The target is the IrrE N-terminal-like domain-containing protein.

Target sequence: MQNVWNMLCTLAQVVIIWNRPHPDLVAATDGRRIWLDPALTTAERRCFLAHEAFHIKHGHQGCQPPAIERQICLEAARFLISFEDLQRVAGWARCPEDMAEELDVLPEVVIDRLQTLDGDQIQQLWPVSEHVA

Starting minibinder sequence: SDKPAEKIQRLADAIERLKALIVADERAPPSAFPGGRRGKERRLARLRRSLRDVIKKHRFWSQLYEEFKAREQQQ

The two are predicted to dock like this:
Amino acid sequence: MQNVWNMLCTLAQVVIIWNRPHPDLVAATDGRRIWLDPALTTAERRCFLAHEAFHIKHGHQGCQPPAIERQICLEAARFLISFEDLQRVAGWARCPEDMAEELDVLPEVVIDRLQTLDGDQIQQLWPVSEHVA
Amino acid sequence: SDKPAEKIQRLADAIERLKALIVADERAPPSAFPGGRRGKERRLARLRRSLRDVIKKHRFWSQLYEEFKAREQQQ
């Protein structure tokens, strides 16, 4: 499982500020600092931190267009959830929420990760483990 | 080497197998079960939970495959 803190260590001096940046936002970055709402769950924190870290990695300092935000969501999902992680949980998971709980991410991040798969990966994803009556 | 359609079909087959088991057990007398009437009730409850889970899984994987096919056709 990828560690967002290790990625942040490879970026130039990133500062984490444990304070909600705005009533309408739980996370934000100015390109060097990351604000995070301290009330976030572990899964929420991992996902929002990775999202903001990818903004910093791309040199983003403020709001980005929706297409760029979508790209960041997909990059963060690929970082947070390896294909090996997907194969492991696909053996028993009934839905994205089951996967999200095991992987300690938000369900929408699982959905984003699944949308990044190509045809070969989709063919390889379904494991043979079937627990039925 | 299994294609997604084949994996989805195996889930559909499991659903039909579970439905058949439930129907058969519903019709069987309590004396056919270890634990009698309560044993029958426990077995049916277990089968019905499994059926719900497999239906949910079949829906999820079918939807994922259909969304992937839609993306391929747009390319």

All structures and binding outcomes here are computed predictions, not measurements.

The first variant changes the binder's R to D at position 17, L to Y at 18 and F to Y at 68. R17 and L18, in helix 1, have no stable target contact, while F68, in helix 2, rests against target D118, G119 and I122. The variant underperforms the starting design, our initial reference, in silico. It cannot be placed reliably on the target; the added hydroxyl at 68 may fit poorly, but its effect is not isolated.

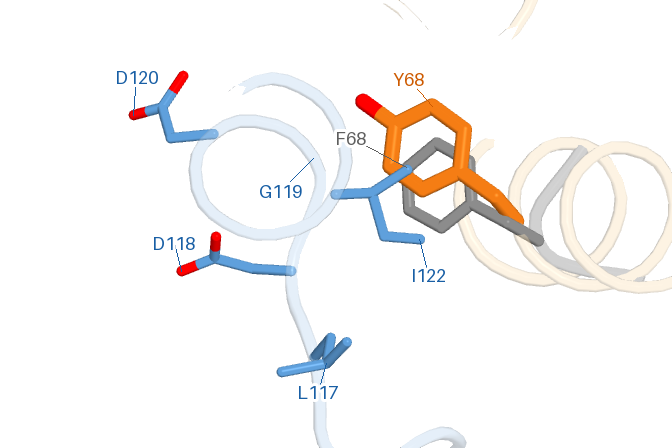
F to Y at 68 is overlaid on the reference pose near target D118, G119 and I122, with the old side chain gray, the new one orange and target residues blue. In every panel, a dashed line is a polar contact in that particular model; the text counts only contacts that most of the models share.

Next come D to Q at position 2, F to I at 68 and R to N at 71. The binder's loop residue D2 grazes target Q123, and R71, a turn beyond F68, hydrogen-bonds to the backbone of target L117. Predicted binding is reduced, and no dependable pose emerges. Isoleucine lacks the flat ring and asparagine lacks arginine's reach, so either could loosen this end of helix 2.

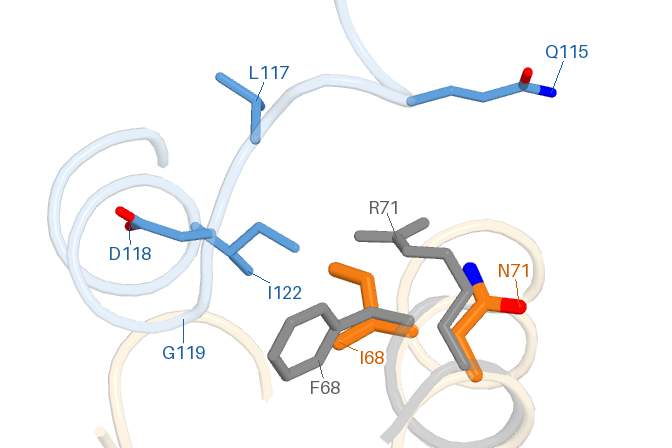
F to I at 68 and R to N at 71 are overlaid near target L117, D118 and I122.

Another variant combines A to W at position 14, L to Y at 47 and K to M at 57. A14 brushes target V132, L47 has no consistent partner, and K57 skims the target loop from G91 to R94. It underperforms in silico. Its placement is uncertain, and such faint original contacts do not explain the loss.

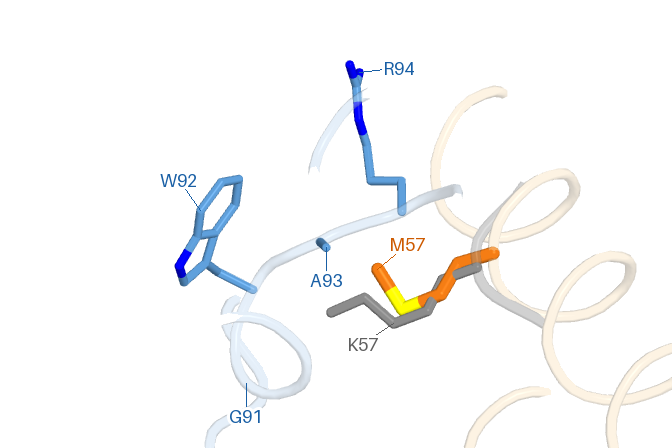
K to M at 57 is superimposed beside target G91 through R94.

P to L at position 4 is tried with R to G at 17 and K to D at 56. P4 lies against target Q123; K56 touches target C95, close to the like-charged target R94. Predicted binding falls, with no clear pose. Aspartate should relieve the repulsion, but both it and glycine tend to destabilize helices, which may outweigh any benefit.

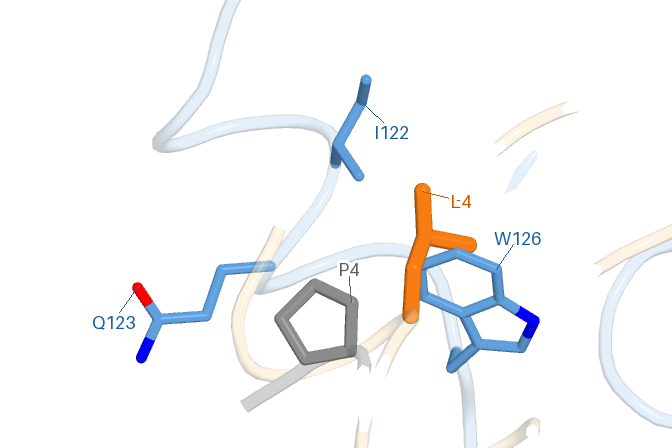
P to L at 4 is overlaid near target I122, Q123 and W126.

The next mutations are K to Y at position 7, A to R at 45 and V to A at 54. K7 leans on target W126 and hydrogen-bonds to the target backbone at Q123 and W126; A45 has no steady partner, and V54 touches target V132. Predicted binding is improved, and all three mutations enter the reference. Y7 now packs against target W126 and V132, while R45 and A54 make no lasting contact. Binder K3 gains a backbone hydrogen bond with target Q123, and binder R71 trades its bond to target L117 for packing against Q115. A ring on this nonpolar patch plausibly helps, though the credit cannot be assigned.

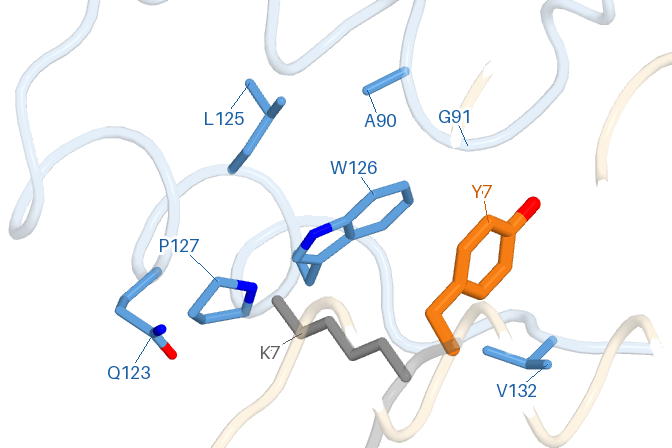
K to Y at 7 is shown with target Q123, W126 and V132.

On this background come R to Q at position 10, E to A at 41 and F to H at 68. R10 only grazes target V132, E41 has no stable contact, and F68 covers target D118, G119 and I122. Predicted binding is essentially unchanged, so the reference stays. H68 still meets target D118 and I122, Q10 and A41 lack steady partners, and binder D2 gains a hydrogen bond to target Q123. Histidine's flat ring may be an adequate stand-in for phenylalanine.

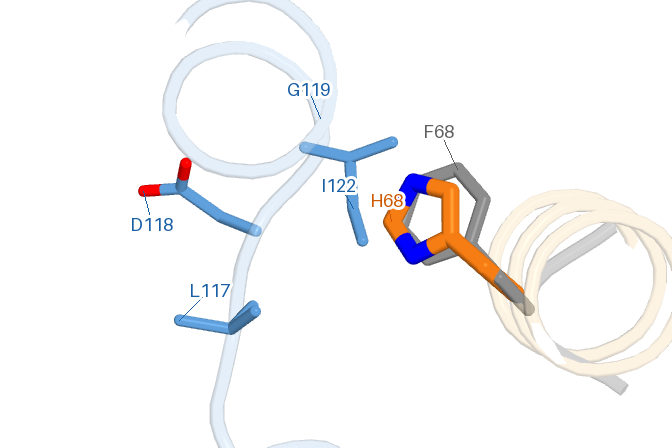
F to H at 68 appears beside target D118, G119 and I122.

Within helix 2, a variant changes D to E at position 53, F to T at 60 and R to K at 71. D53 forms a salt bridge with target R94, F60 nestles among target R94, C95, P96, M99 and L114, and R71 touches target Q115. Predicted binding is sharply reduced, leaving no trustworthy pose. The charges are preserved, so one suspect is threonine, which is too small to fill the ring's largely hydrophobic site.

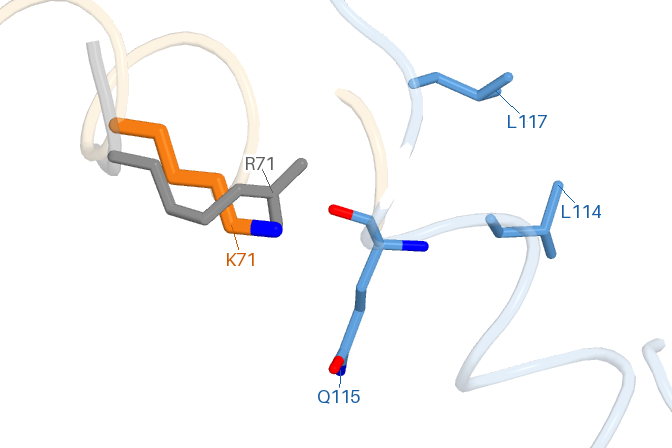
R to K at 71 is overlaid near target L114, Q115 and L117.

D to Q at position 53, F to Y at 68 and R to S at 71 alter the binder's partners for target R94, the D118 to I122 patch and Q115, respectively. This variant underperforms by a wide margin in silico. Its contacts are uncertain, but neutral glutamine cannot keep the salt bridge, and tyrosine and the short serine may add to the cost.

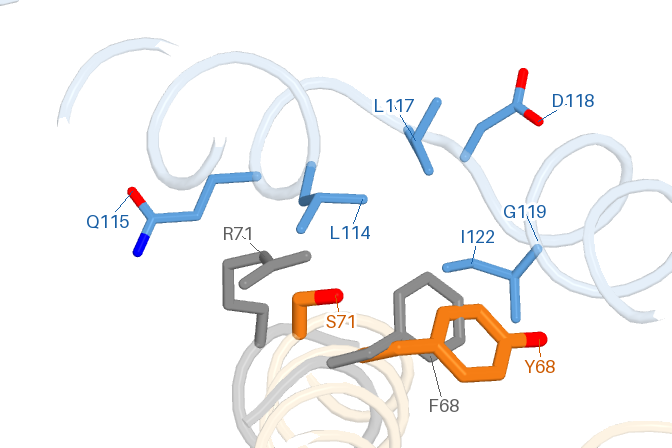
F to Y at 68 and R to S at 71 appear with target Q115, D118 and I122.

Now consider K to D at position 57, W to M at 61 and F to G at 68. K57 lies along target R94, W61 contacts target A90, M99, L125 and W126, and F68 covers its patch around target G119. Predicted binding drops steeply, and the binder has no settled placement. Glycine removes the packing at 68 and favors helix fraying, a possible cause alongside the charge reversal at 57.

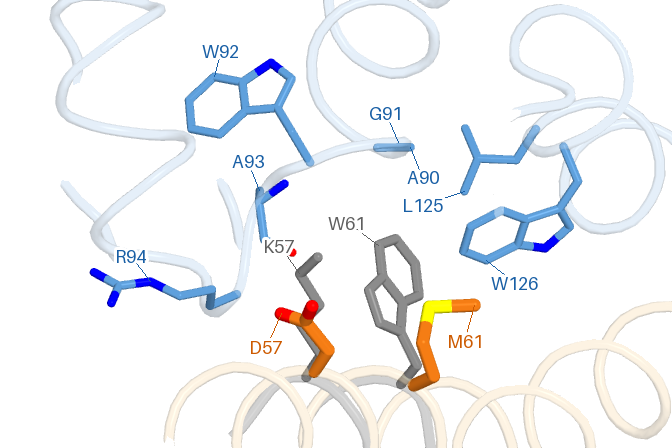
W to M at 61 and K to D at 57 are superimposed near target R94, L125 and W126.

The following variant carries K to L at position 57, F to L at 60 and F to R at 68. K57 and F60 both touch target R94, with F60 also reaching M99 and L114, while F68 meets target I122. It strongly underperforms in silico. No reliable pose is available, but losing both rings probably strips helix 2 of well-fitted packing.

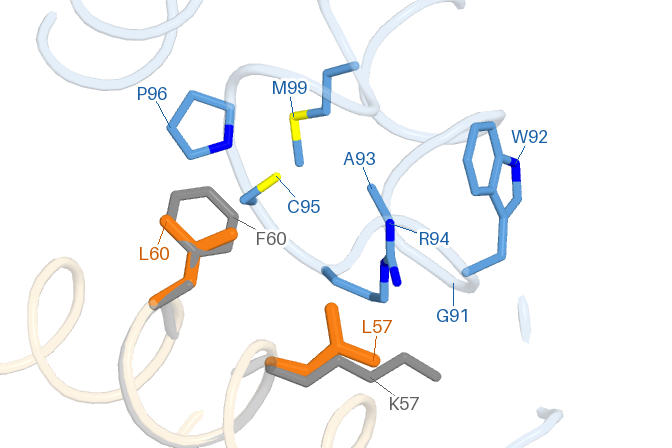
F to L at 60 and K to L at 57 are overlaid near target R94, P96 and M99.

Y to K at position 7 is combined with F to W at 60 and W to V at 61. Y7 and W61 both contact target W126, and F60 sits by target P96 and M99. Predicted binding is greatly reduced, without a credible pose. Tryptophan may crowd the site at 60, although the rings at 7 and 61 disappear at the same time.

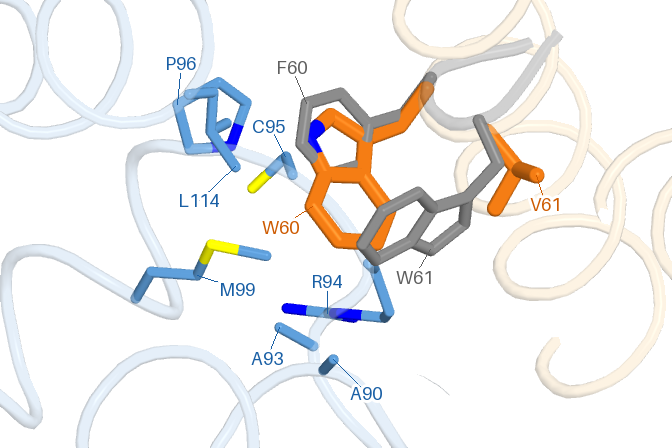
F to W at 60 and W to V at 61 are superimposed near target A90, P96 and M99.

A related set is Y to R at position 7, D to K at 53 and F to W at 60, replacing partners of target W126, R94 and M99, respectively. The result falls far below the reference in silico. The geometry is unresolved, but lysine would put a positive charge beside target R94, compounding any crowding at 60 or lost packing at 7.

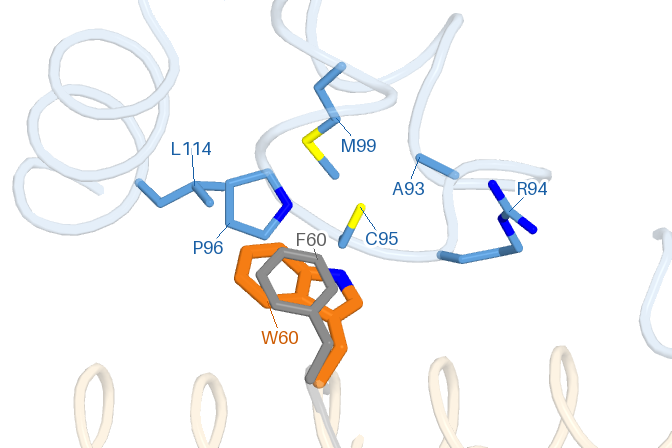
F to W at 60 is overlaid among target R94, P96, M99 and L114.

Next are R to F at position 10, K to W at 56 and F to R at 68. R10 brushes target V132, K56 lies against target R94 and C95, and F68 against target D118, G119 and I122. The loss in predicted binding is large, and no pose is convincing. Both variants with arginine at 68 fare poorly, suggesting that a possible charge pair with target D118 does not replace ring packing.

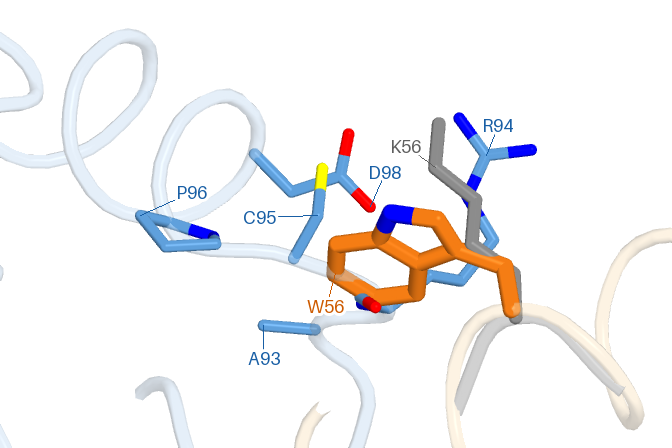
K to W at 56 is superimposed beside target R94, C95 and P96.

Another variant makes K to R at position 3, R to H at 10 and K to I at 57. K3 has its backbone hydrogen bond with target Q123, R10 lightly touches target V132, and K57 rests on target R94. It underperforms heavily in silico. With no secure pose the cause is unclear, though branched isoleucine may suit helix 2 less well than lysine.

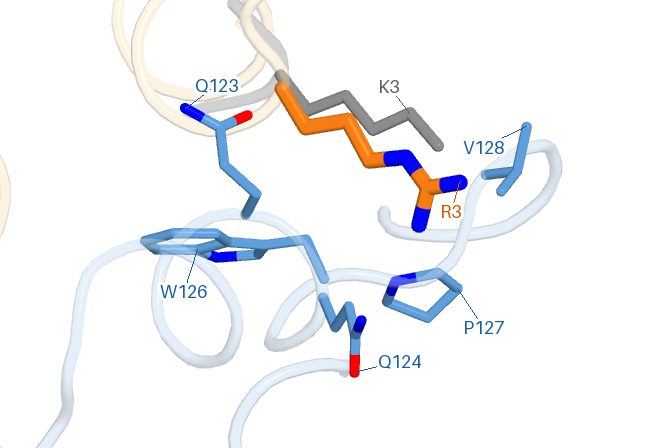
K to R at 3 is shown near target Q123, Q124 and W126.

Y to F at position 7 comes with K to G at 57 and W to Q at 61. Y7 contacts target W126 and V132, K57 target R94, and W61 the nonpolar target surface around L125. Predicted binding is much reduced, and the placement is doubtful. Glycine may weaken the helix, while glutamine brings a polar group to a hydrophobic site.

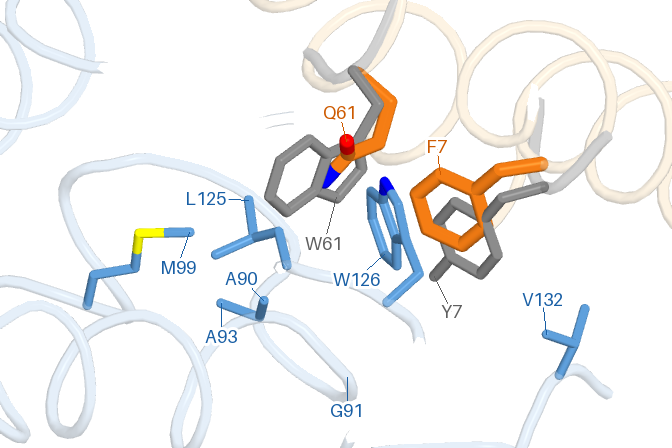
W to Q at 61 and Y to F at 7 are overlaid near target M99, L125 and W126.

Then come D to E at position 2, Y to E at 7 and K to L at 56. D2 skims target Q123, Y7 lies on target W126 and V132, and K56 adjoins target R94 and C95. This combination does far worse in silico and yields no firm pose. A carboxylate is probably a poor substitute for a ring against target W126.

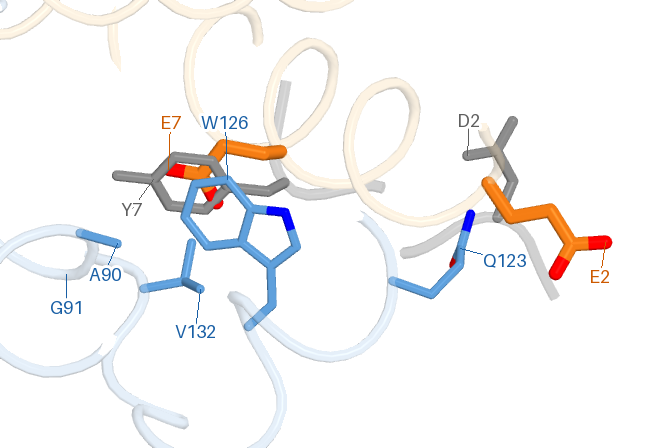
Y to E at 7 and D to E at 2 are superimposed near target Q123, W126 and V132.

Y to F at position 7 is also tried with S to K at 50 and W to V at 61. Y7 touches target W126 and V132, S50 has no regular partner, and W61 spans target A90, M99, L125 and W126. The variant greatly outperforms the reference in silico and replaces it, carrying all three mutations forward. F7 packs against target W126 and P127, V61 touches only W126, and K50 has no steady contact. Binder R10 and K57 gain hydrogen bonds to the target backbone at P127 and G91, respectively, and binder K3 settles against target Q123.

Smaller nonpolar side chains may let both helices seat more closely. Yet F7 and V61 each appear in an earlier variant with much weaker predicted binding, so the accompanying mutations matter and neither earns the credit alone.

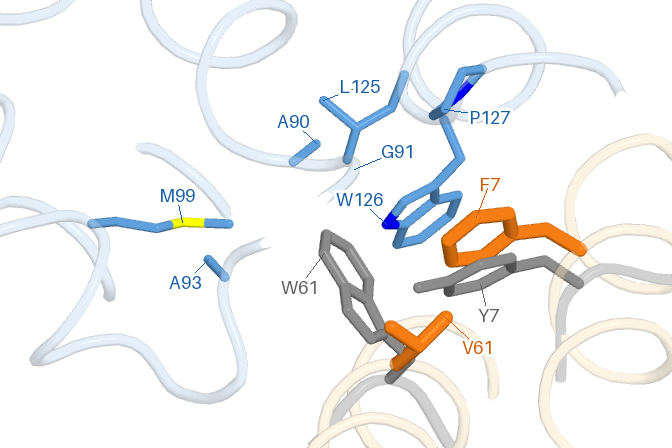
Y to F at 7 and W to V at 61 appear with target L125, W126 and P127.

From this reference, a variant changes S to Q at position 1, R to P at 10 and F to Y at 68. S1 grazes target Q123, R10 bonds to target P127 and touches V128, and F68 occupies its usual patch. Predicted binding is sharply reduced. The pose shifts: Y68 keeps the same partners, Q1 has none, and P10 retains target V128 but not the hydrogen bond. Binder K3 loses target Q123 and binder P4 loses I122, while binder F7, L18 and R71 gain interactions with target Q123, V132 and the Q115 backbone, respectively. Proline may distort helix 1, at a cost the new contacts do not repay.

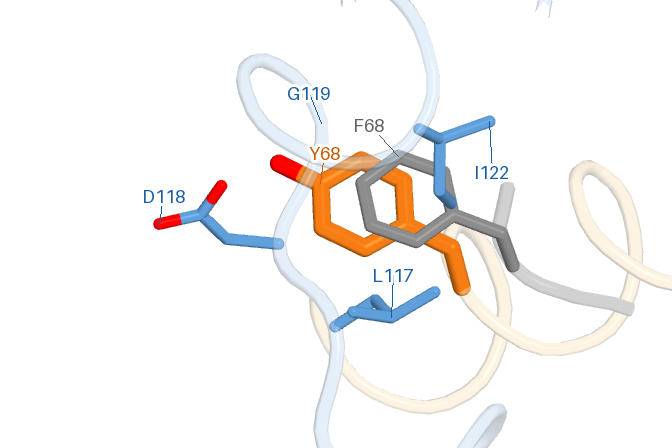
F to Y at 68 is shown beside target D118, G119 and I122.

S to T at position 1 is joined by P to I at 4 and R to I at 71. S1 brushes target Q123, P4 fits against target I122, Q123 and W126, and R71 against target Q115. The variant underperforms severely in silico. It adopts a different pose, in which T1 has no stable contact, I4 keeps only target I122, and I71 merely skims target R70, I111, D112 and Q115. Proline's compact ring at the start of helix 1 and the long arginine on helix 2 may help set the binder's orientation.

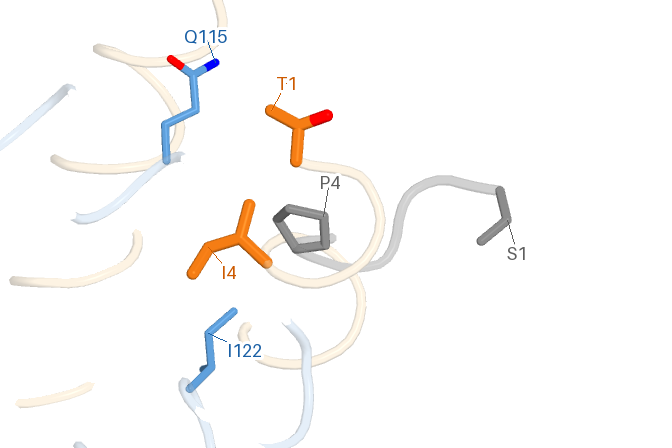
P to I at 4 and S to T at 1 appear with target Q115 and I122, the reference binder overlaid on the variant's pose.

The best design overall differs from the start by K to F at position 7, A to R at 45, S to K at 50, V to A at 54 and W to V at 61. Its predicted binding is greatly improved, and its interface is modelled with confidence.

Final sequence: SDKPAEFIQRLADAIERLKALIVADERAPPSAFPGGRRGKERRLRRLRRKLRDAIKKHRFVSQLYEEFKAREQQQ

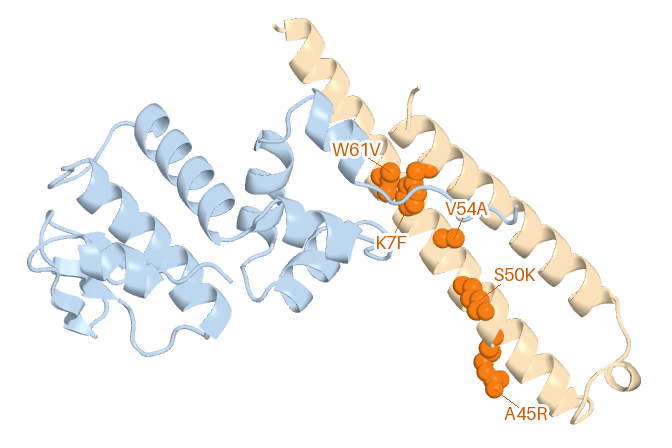
The whole complex shows the target in pale blue and the binder in pale orange, with side chains that differ from the start as orange spheres.

For this target, the predictions favor a binder that surrounds target W126 with nonpolar side chains: proline at 4, phenylalanine at 7, valine at 61 and leucine at 64. They also favor phenylalanine at 60, against target P96, M99 and L114, and a flat ring at 68, against target D118, G119 and I122, with binder Y65 also touching I122. Phenylalanine serves at 68, and histidine appears tolerated. Around this core, the preferred polar residues are aspartate at 53, paired with target R94, and long hydrogen-bond donors, R10 and K57, that reach the target backbone at P127 and G91.

The predictions disfavor variants with a charge at binder position 7, proline at 10, a larger or smaller residue at 60, or tyrosine or a nonaromatic residue at 68, as well as those replacing P4, D53, K56, K57 or R71. Because every mutation is tested alongside others, these preferences are inferences from combinations. Together they point toward well-fitted nonpolar packing on intact helices, with polar contacts along the edges.